A protein surface made of a helix and its neighboring loops poses a mixed chemical problem. Small nonpolar side chains offer little to grip, while polar side chains and exposed backbone need new hydrogen-bond partners when water is displaced. Here an antibody Fv faces such a site on a helix-hairpin-helix DNA-binding motif class 1 domain-containing protein from Halothiobacillus. All structures and binding outcomes below are computed rather than measured.

Target: MNMWIKSLVLIFALGAGSMAYAMDKVNLNTATVTQLESVKGIGPKLAGAIVAYRQAHHGFKSLDELKSVKGIGDKKYVKIKNAFSLGAMKSTKP

Starting design: VH: EVQLVQSGAEVKKPGESLKISCKGSGYTSTNYFIGWVRQMPGKGLEWMGMISLRYGYTRYSPSFQGQVTISADKSITTAYLQWSSLKASDTAMYYCARRPGSIHPGGLDPWGQGTLVTVSS VL: DIVMTQTPLSSPVTLGQPASISCRSSQSLVHGNGINYLSWLQQRPGQPPRLLIYKASDRASGVPDRFSGSGAGTDFTLKISRVEAEDVGVYYCMQDKQTPITFGGGTKVEIK

This is the structural model for those sequences.
Amino acid sequence: MNMWIKSLVLIFALGAGSMAYAMDKVNLNTATVTQLESVKGIGPKLAGAIVAYRQAHHGFKSLDELKSVKGIGDKKYVKIKNAFSLGAMKSTKP
Amino acid sequence: EVQLVQSGAEVKKPGESLKISCKGSGYTSTNYFIGWVRQMPGKGLEWMGMISLRYGYTRYSPSFQGQVTISADKSITTAYLQWSSLKASDTAMYYCARRPGSIHPGGLDPWGQGTLVTVSS
Amino acid sequence: DIVMTQTPLSSPVTLGQPASISCRSSQSLVHGNGINYLSWLQQRPGQPPRLLIYKASDRASGVPDRFSGSGAGTDFTLKISRVEAEDVGVYYCMQDKQTPITFGGGTKVEIK
């Protein structure tokens, strides 16, 4: 029942829908500043720093790189790392 | 069209402060970095650091961390390089250069015309 | 930090003849997206640097096709097929795969 994330379990799935949305991860390499701010512990300044770091380094290669962003130390990283995933990296021509 | 214009040449004495500027024009957004590059007389290029104009995020070369301050005023699309106390060894040409704020394509383009800083007794 | 090593230090060339400049990096410049973040800059006497090549082989706008870049990973080459008088200057390779951005030591191209 709780596994029907986008189906017609909406009547029972107010809780299940909420749990399914809570399990969705924010894509660290494509997320907007607004989407980053939806993560508990990330305000506007830190969201901007994440995007700027991502741009400086052509995307994140691992979640551990979050610790290289000013304002994200070991404690903050442990708290936020599970909210994120990485997108696929693909070669493109200009 | 798209240009970076730097402040004029400076002649200073050791111990004086200095702030030089790099103004961008011809851009429709502030989603880019301005980097600073030092070239000592007769020498090669050294990257000092950069600032994201839109987000204010700075990144310094380890060699220059704590030696200079990079700042910006995005409302006038201007970046700054600042010393609190100049040394004779700071005598050099200083360039600014734009780096795109997208994940690619990479590179530094365009470059400012340079600011010659001369520090002598 | 990624160390960039250029050879030769000086390349005297007869007008109209080819020139070739080598750049090696201490780490691979291939990013996870498959792109080599290696650029070539030209600095003519008394002028600021100018972007010639980015992504190892792509010519920047307005750069003549006698300039070509090649290579991948840690080994890169800039070639000038026919050196002209205006090509005199110092050429730098540069990586911006990661910070700090680092440059090669430069190669002076001059007419002999």

Antibody residues are marked HC (heavy chain) or LC (light chain) and numbered sequentially along each chain; unmarked residues belong to the target. Each candidate is built from and compared with the reference, the best design so far.

## HC position 104

HC H104, in CDR-H3, only grazes target H58 and T92. What follows from H to T at position 104?

Prediction: The substitution is severely damaging, and no reliable pose emerges. Such light contacts do not explain so large an effect.

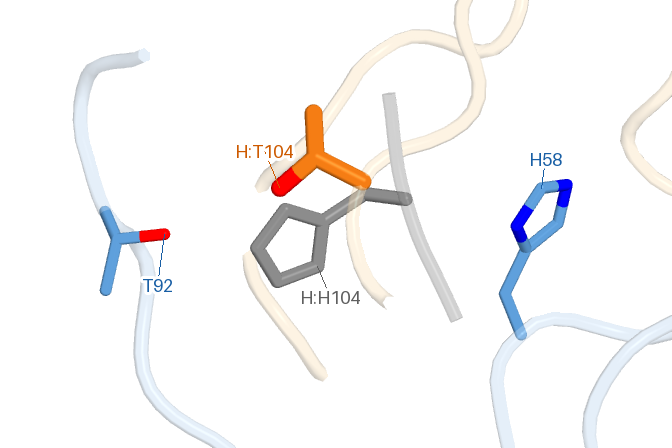
HC H to T at position 104, overlaid on the reference pose near H58 and T92, with the old side chain gray, the new one orange and target residues blue. In every panel, a dashed line is a polar contact in that particular model; the description keeps to bonds found in a majority of the models.

## HC position 55

In CDR-H2, HC Y55 rests against V33, G48, V51 and A52. How does Y to H at position 55 fare?

Prediction: It is highly damaging, leaving the binding pose uncertain. A smaller, more polar ring probably covers this nonpolar patch poorly.

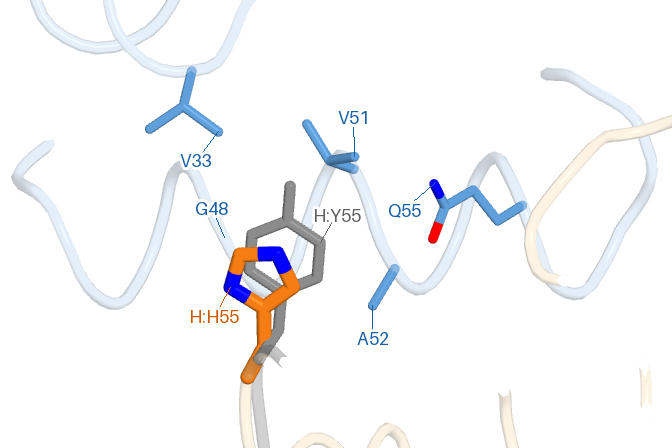
HC Y to H at position 55, overlaid on the reference pose with V33, G48, V51, A52 and Q55.

## LC position 97

LC K97, in CDR-L3, brushes H57 and H58. What does K to Y at position 97 do?

Prediction: Tyrosine is severely damaging, with no dependable pose. Its bulky ring may fit the loop badly, though the contacts do not establish a cause.

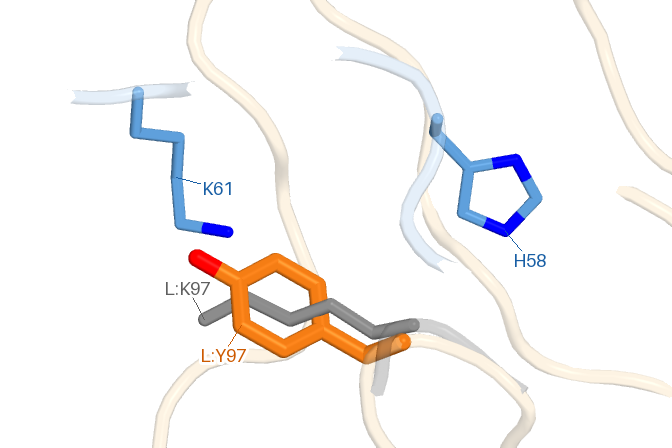
LC K to Y at position 97, overlaid on the reference pose near H58 and K61.

## LC positions 32 and 97

LC G32 in CDR-L1 lightly touches M89, as LC K97 does H57 and H58. What about G to S at position 32 with K to V at position 97?

Prediction: Together they are highly damaging, and the antibody cannot be placed with confidence. Either substitution could be responsible, and the sparse contacts offer no explanation.

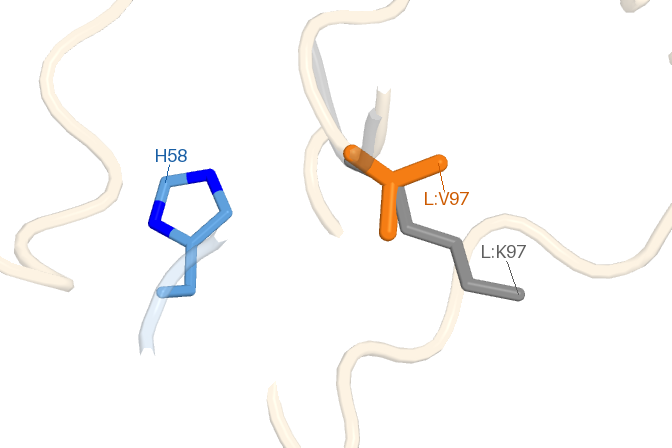
LC K to V at position 97, overlaid on the reference pose beside H58.

## LC position 31

LC H31, in CDR-L1, hydrogen-bonds to the backbone of H57 and H58 and leans against H58. What is the effect of H to R at position 31?

Prediction: The substitution is tolerated, with no clear gain, so the reference stays. Arginine keeps the H57 bond and H58 packing but loses the H58 bond. New contacts, HC Y57 with A56 and HC R59 with H57, may compensate.

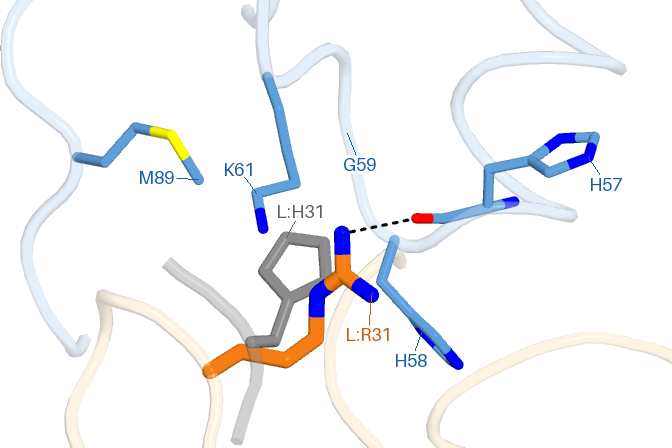
LC H to R at position 31, with H57, H58, G59, K61 and M89.

## HC position 99

HC R99, in CDR-H3, lies against A56 and hydrogen-bonds to its backbone and to H58. How does the site take R to W at position 99?

Prediction: Tryptophan is severely damaging, and no convincing pose remains. Its rigid ring system probably cannot reproduce arginine's hydrogen bonding.

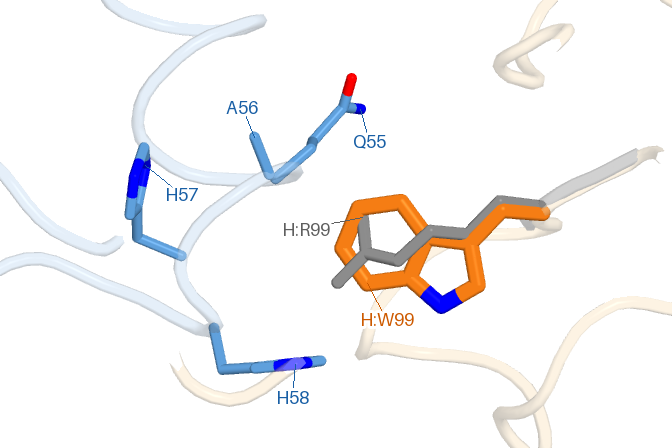
HC R to W at position 99, overlaid on the reference pose with Q55, A56, H57 and H58.

## HC position 52

HC S52, in CDR-H2, scarcely reaches target A52. What comes of S to H at position 52?

Prediction: Histidine is advantageous, and this candidate becomes the reference. HC H52 packs against A52 and hydrogen-bonds to Q55. The ring seems to span a gap that serine leaves, supplying both a flat surface and a polar nitrogen.

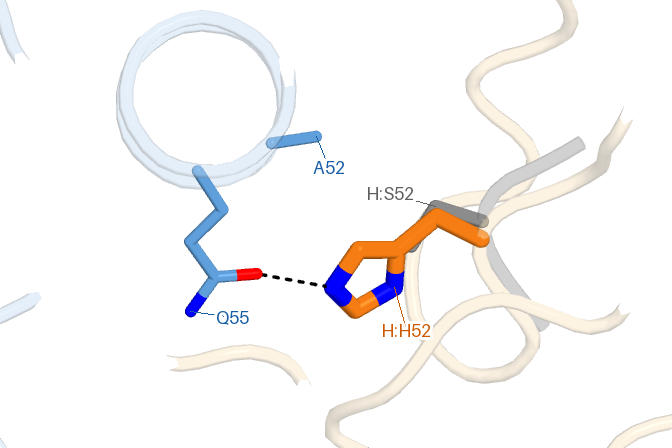
HC S to H at position 52, with target A52 and Q55.

## HC position 57

HC Y57, also in CDR-H2, covers A52, Y53 and A56. What happens with Y to K at position 57?

Prediction: This is highly damaging and yields no trustworthy pose. The likely cost is trading a broad aromatic face for a flexible, charged chain on a largely nonpolar surface.

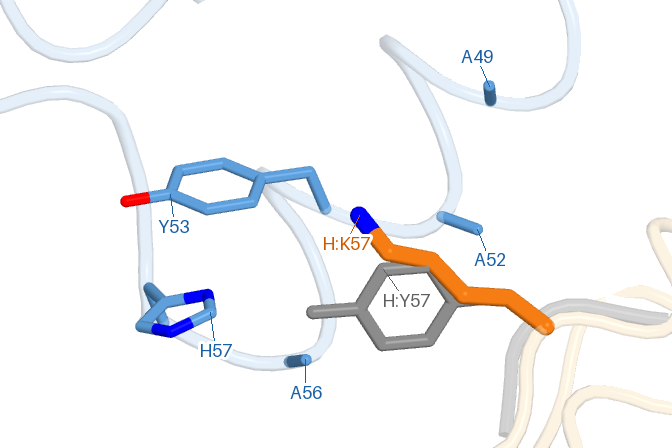
HC Y to K at position 57, overlaid on the reference pose with target A49, A52, Y53, A56 and H57.

## LC position 101

LC I101, in CDR-L3, has no consistent contact with the target. How does I to Y at position 101 compare?

Prediction: The substitution is advantageous and joins HC H52 in the reference. Tyrosine hydrogen-bonds to the A56 backbone, presumably through its long-reaching hydroxyl. Elsewhere, HC R59 gains packing with Y53 and a bond to the S68 backbone, and the LC T99 backbone bonds to H57, suggesting a closer overall fit.

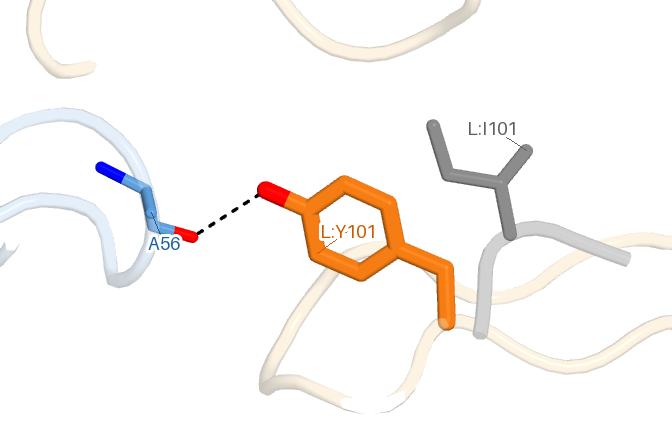
LC I to Y at position 101, beside A56.

## LC position 32

LC G32 now makes faint contact with K61. What does G to Y at position 32 bring?

Prediction: Tyrosine is tolerated, ranking about level, and is not carried forward. It hydrogen-bonds to the F60 backbone and lies against F60, K61 and M89. Why these added contacts bring no gain is unclear.

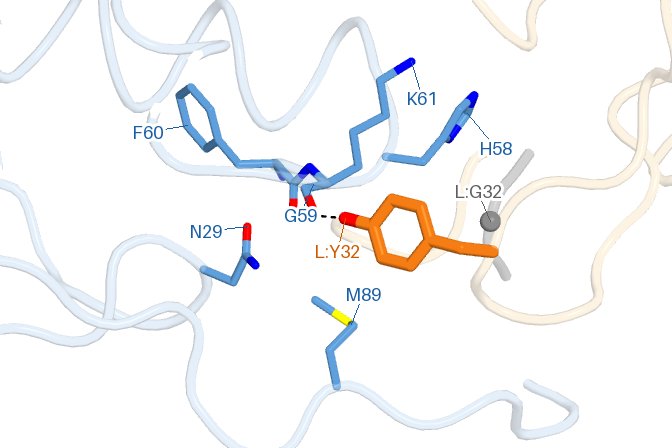
LC G to Y at position 32, among N29, H58, G59, F60, K61 and M89.

## Leucine at HC position 99

In the current reference, HC R99 hydrogen-bonds to H58 and the Q55 backbone while resting on A56. What follows from R to L at position 99?

Prediction: Leucine is damaging. It only skims A56, and packing is lost between HC F33 and Q55, HC R59 and Y53, and HC I103 and R54. Arginine's hydrogen bonds may help seat the surrounding loops.

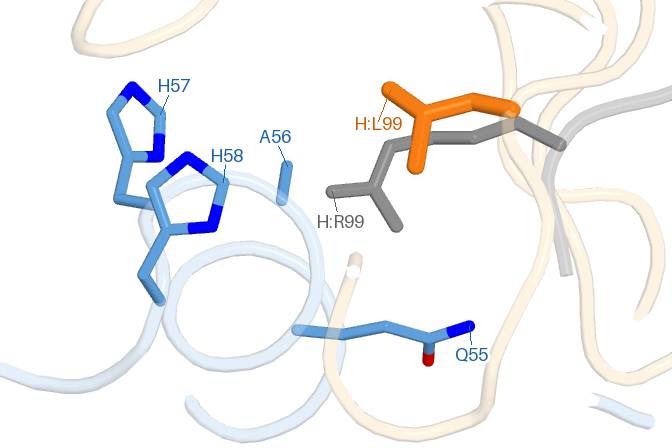
HC R to L at position 99, with Q55, A56, H57 and H58.

## HC position 31

HC N31, in CDR-H1, forms a hydrogen bond with Q55. How does N to I at position 31 fare?

Prediction: The exchange is damaging. Isoleucine hardly meets Q55, and its lack of a polar group to pair with the glutamine amide is the probable reason.

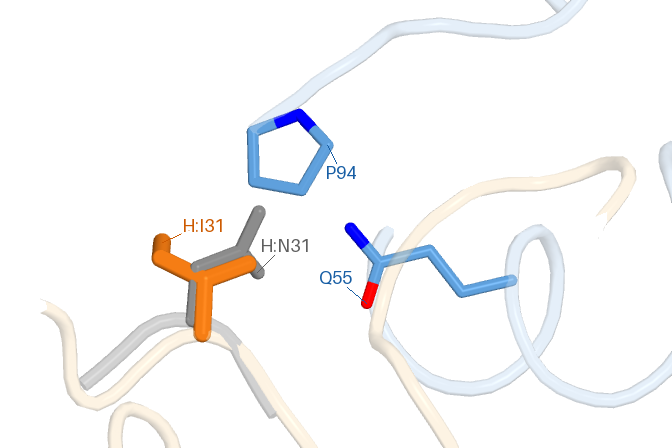
HC N to I at position 31, with Q55 and P94.

## HC position 102

HC S102, in CDR-H3, just reaches Q55. What is the effect of S to T at position 102?

Prediction: Threonine is tolerated, leaving the ranking much the same and the reference in place. HC H104 gains packing against H58, but HC T102 itself stays marginal to Q55, which may be why its extra methyl matters little.

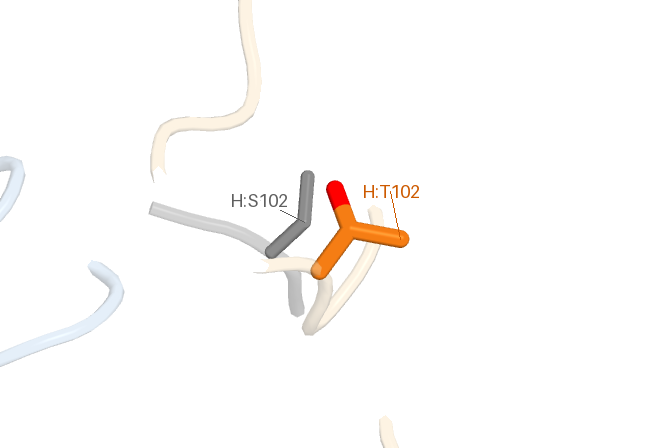
HC S to T at position 102, with no target residue near enough to draw.

## Serine at HC position 99

HC R99 engages the Q55 backbone, A56 and H58. What about R to S at position 99?

Prediction: Serine is damaging. It makes no lasting target contact, HC F33 and the HC G101 backbone lose their hold on Q55, and HC I103 no longer packs against R54. Polarity without reach appears insufficient.

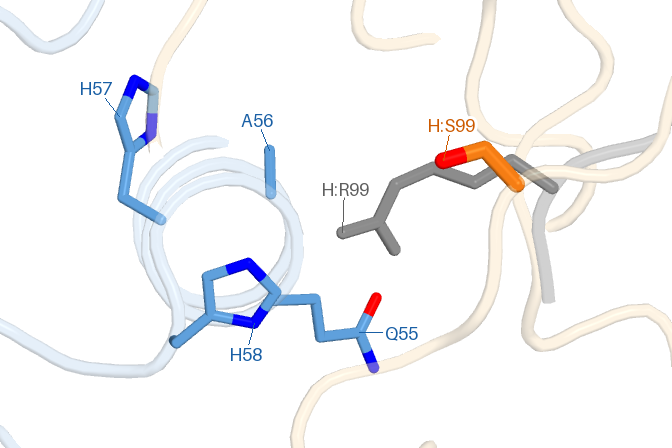
HC R to S at position 99, with Q55, A56, H57 and H58.

## HC position 99 and LC position 37

HC R99 bonds to H58 alongside its Q55 and A56 contacts, and LC Y37 in CDR-L1 presses against the same histidine. What comes of HC R to E at position 99 with LC Y to A at position 37?

Prediction: The pair is severely damaging, with no reliable pose. Reversing a charge and removing a ring plausibly dismantles the setting around H58, though their shares cannot be separated.

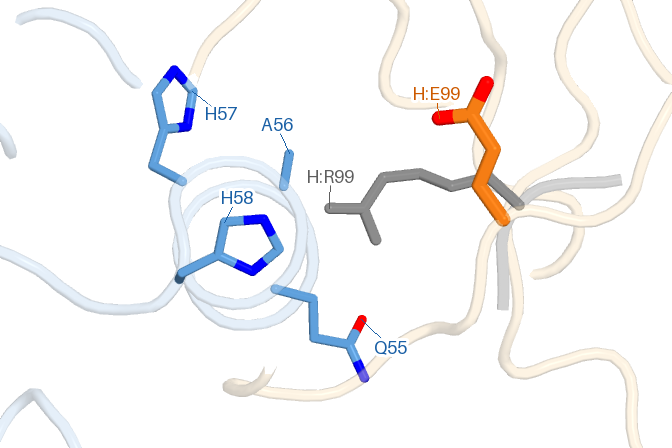
HC R to E at position 99, overlaid on the reference pose with Q55, A56, H57 and H58.

## Aspartate at HC position 102

HC S102 has only a glancing contact with Q55. What does S to D at position 102 do?

Prediction: Aspartate is tolerated, with no clear difference, and the reference keeps serine. The Q55 contact remains slight, so the charge probably stays in water.

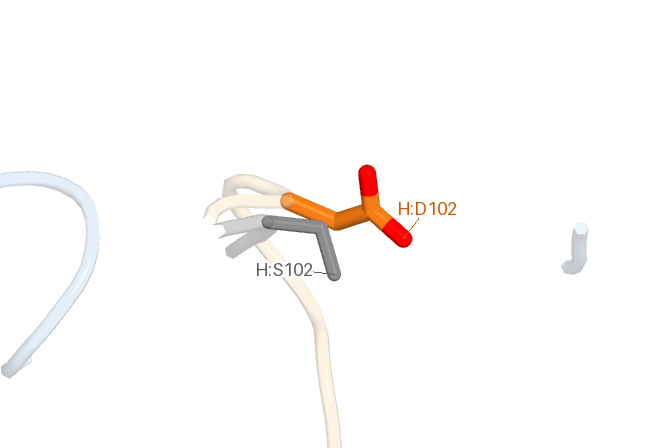
HC S to D at position 102, with no target residue close enough to show.

## HC position 101 and LC position 99

The backbone of HC G101, in CDR-H3, hydrogen-bonds to Q55. LC T99, in CDR-L3, packs against H57 and bonds to it through backbone and side chain. How does HC G to Y at position 101 with LC T to I at position 99 compare?

Prediction: The combination is damaging. HC Y101 rests on Q55 and LC I99 on H57, without the former hydrogen bonds. HC R59 gains a bond to H57 but loses Y53 and S68, and the HC I103 backbone loses its bond to H58. Packing seems a poor replacement for this polar network, although neither substitution is tested alone.

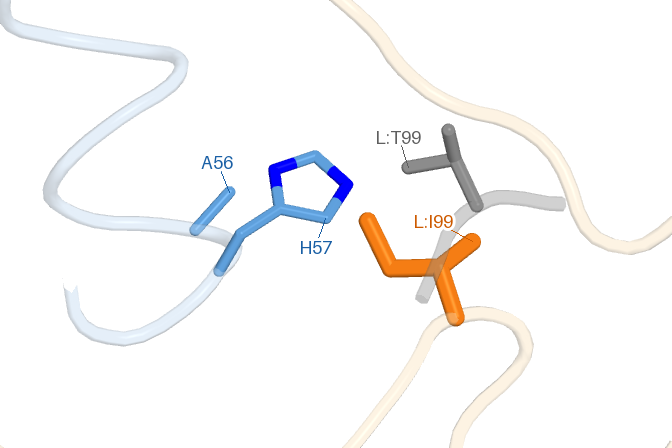
LC T to I at position 99, with A56 and H57.

## LC positions 97 and 98

In CDR-L3, LC K97 now sits near the similarly charged K61, and LC Q98 grazes H57. What happens with K to L at position 97 and Q to I at position 98?

Prediction: The pair is advantageous and enters the reference. LC L97 lightly touches A56, H57 and H58, while LC I98 packs against H57. HC H104 gains packing with H58, and LC H31 loses its bond to the H57 backbone. Reduced charge repulsion, added packing or both could account for the gain.

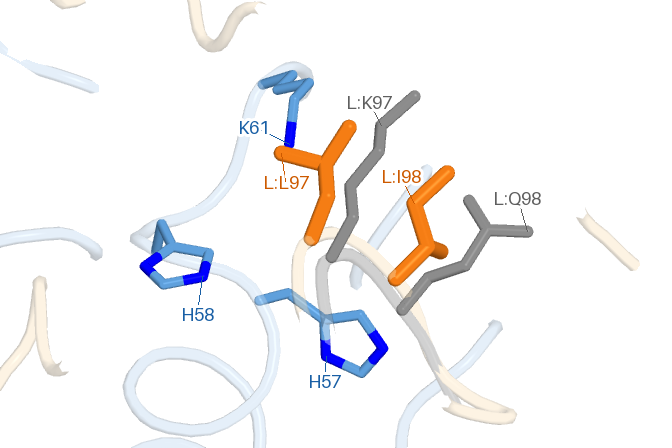
LC K to L at position 97 and Q to I at position 98, with H57, H58 and K61.

## What the predictions favor

The best design overall carries HC H52 with LC L97, LC I98 and LC Y101. It ranks far above the start in predicted binding, and its interface is modelled with moderate confidence.

Final design: VH: EVQLVQSGAEVKKPGESLKISCKGSGYTSTNYFIGWVRQMPGKGLEWMGMIHLRYGYTRYSPSFQGQVTISADKSITTAYLQWSSLKASDTAMYYCARRPGSIHPGGLDPWGQGTLVTVSS VL: DIVMTQTPLSSPVTLGQPASISCRSSQSLVHGNGINYLSWLQQRPGQPPRLLIYKASDRASGVPDRFSGSGAGTDFTLKISRVEAEDVGVYYCMQDLITPYTFGGGTKVEIK

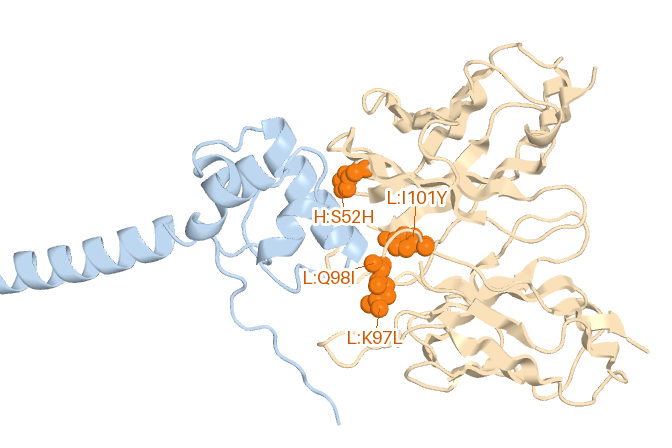
The whole final complex, with the target pale blue, the binder pale orange and side chains that differ from the start as orange spheres.

On the target's nonpolar helix face, the predictions favor broad aromatic cover from HC Y55 and HC Y57. Around Q55 and the A56 backbone, they favor hydrogen-bond partners with enough reach: HC N31, HC H52, LC Y101 and HC R99. That arginine also bonds to H58 and outranks every replacement tried. Near H57 and H58, they favor keeping HC H104 and pairing the uncharged, aliphatic LC L97 and LC I98.

The predictions argue against histidine at HC 55, lysine at HC 57, tyrosine at LC 97, and exchanging hydrogen bonds for packing, as when HC G101 and LC T99 are replaced together. There is some latitude at HC 102, and for arginine at LC 31 or tyrosine at LC 32, but extra contact alone need not help. The favored binder covers the nonpolar patch while giving the adjacent polar groups well-placed partners.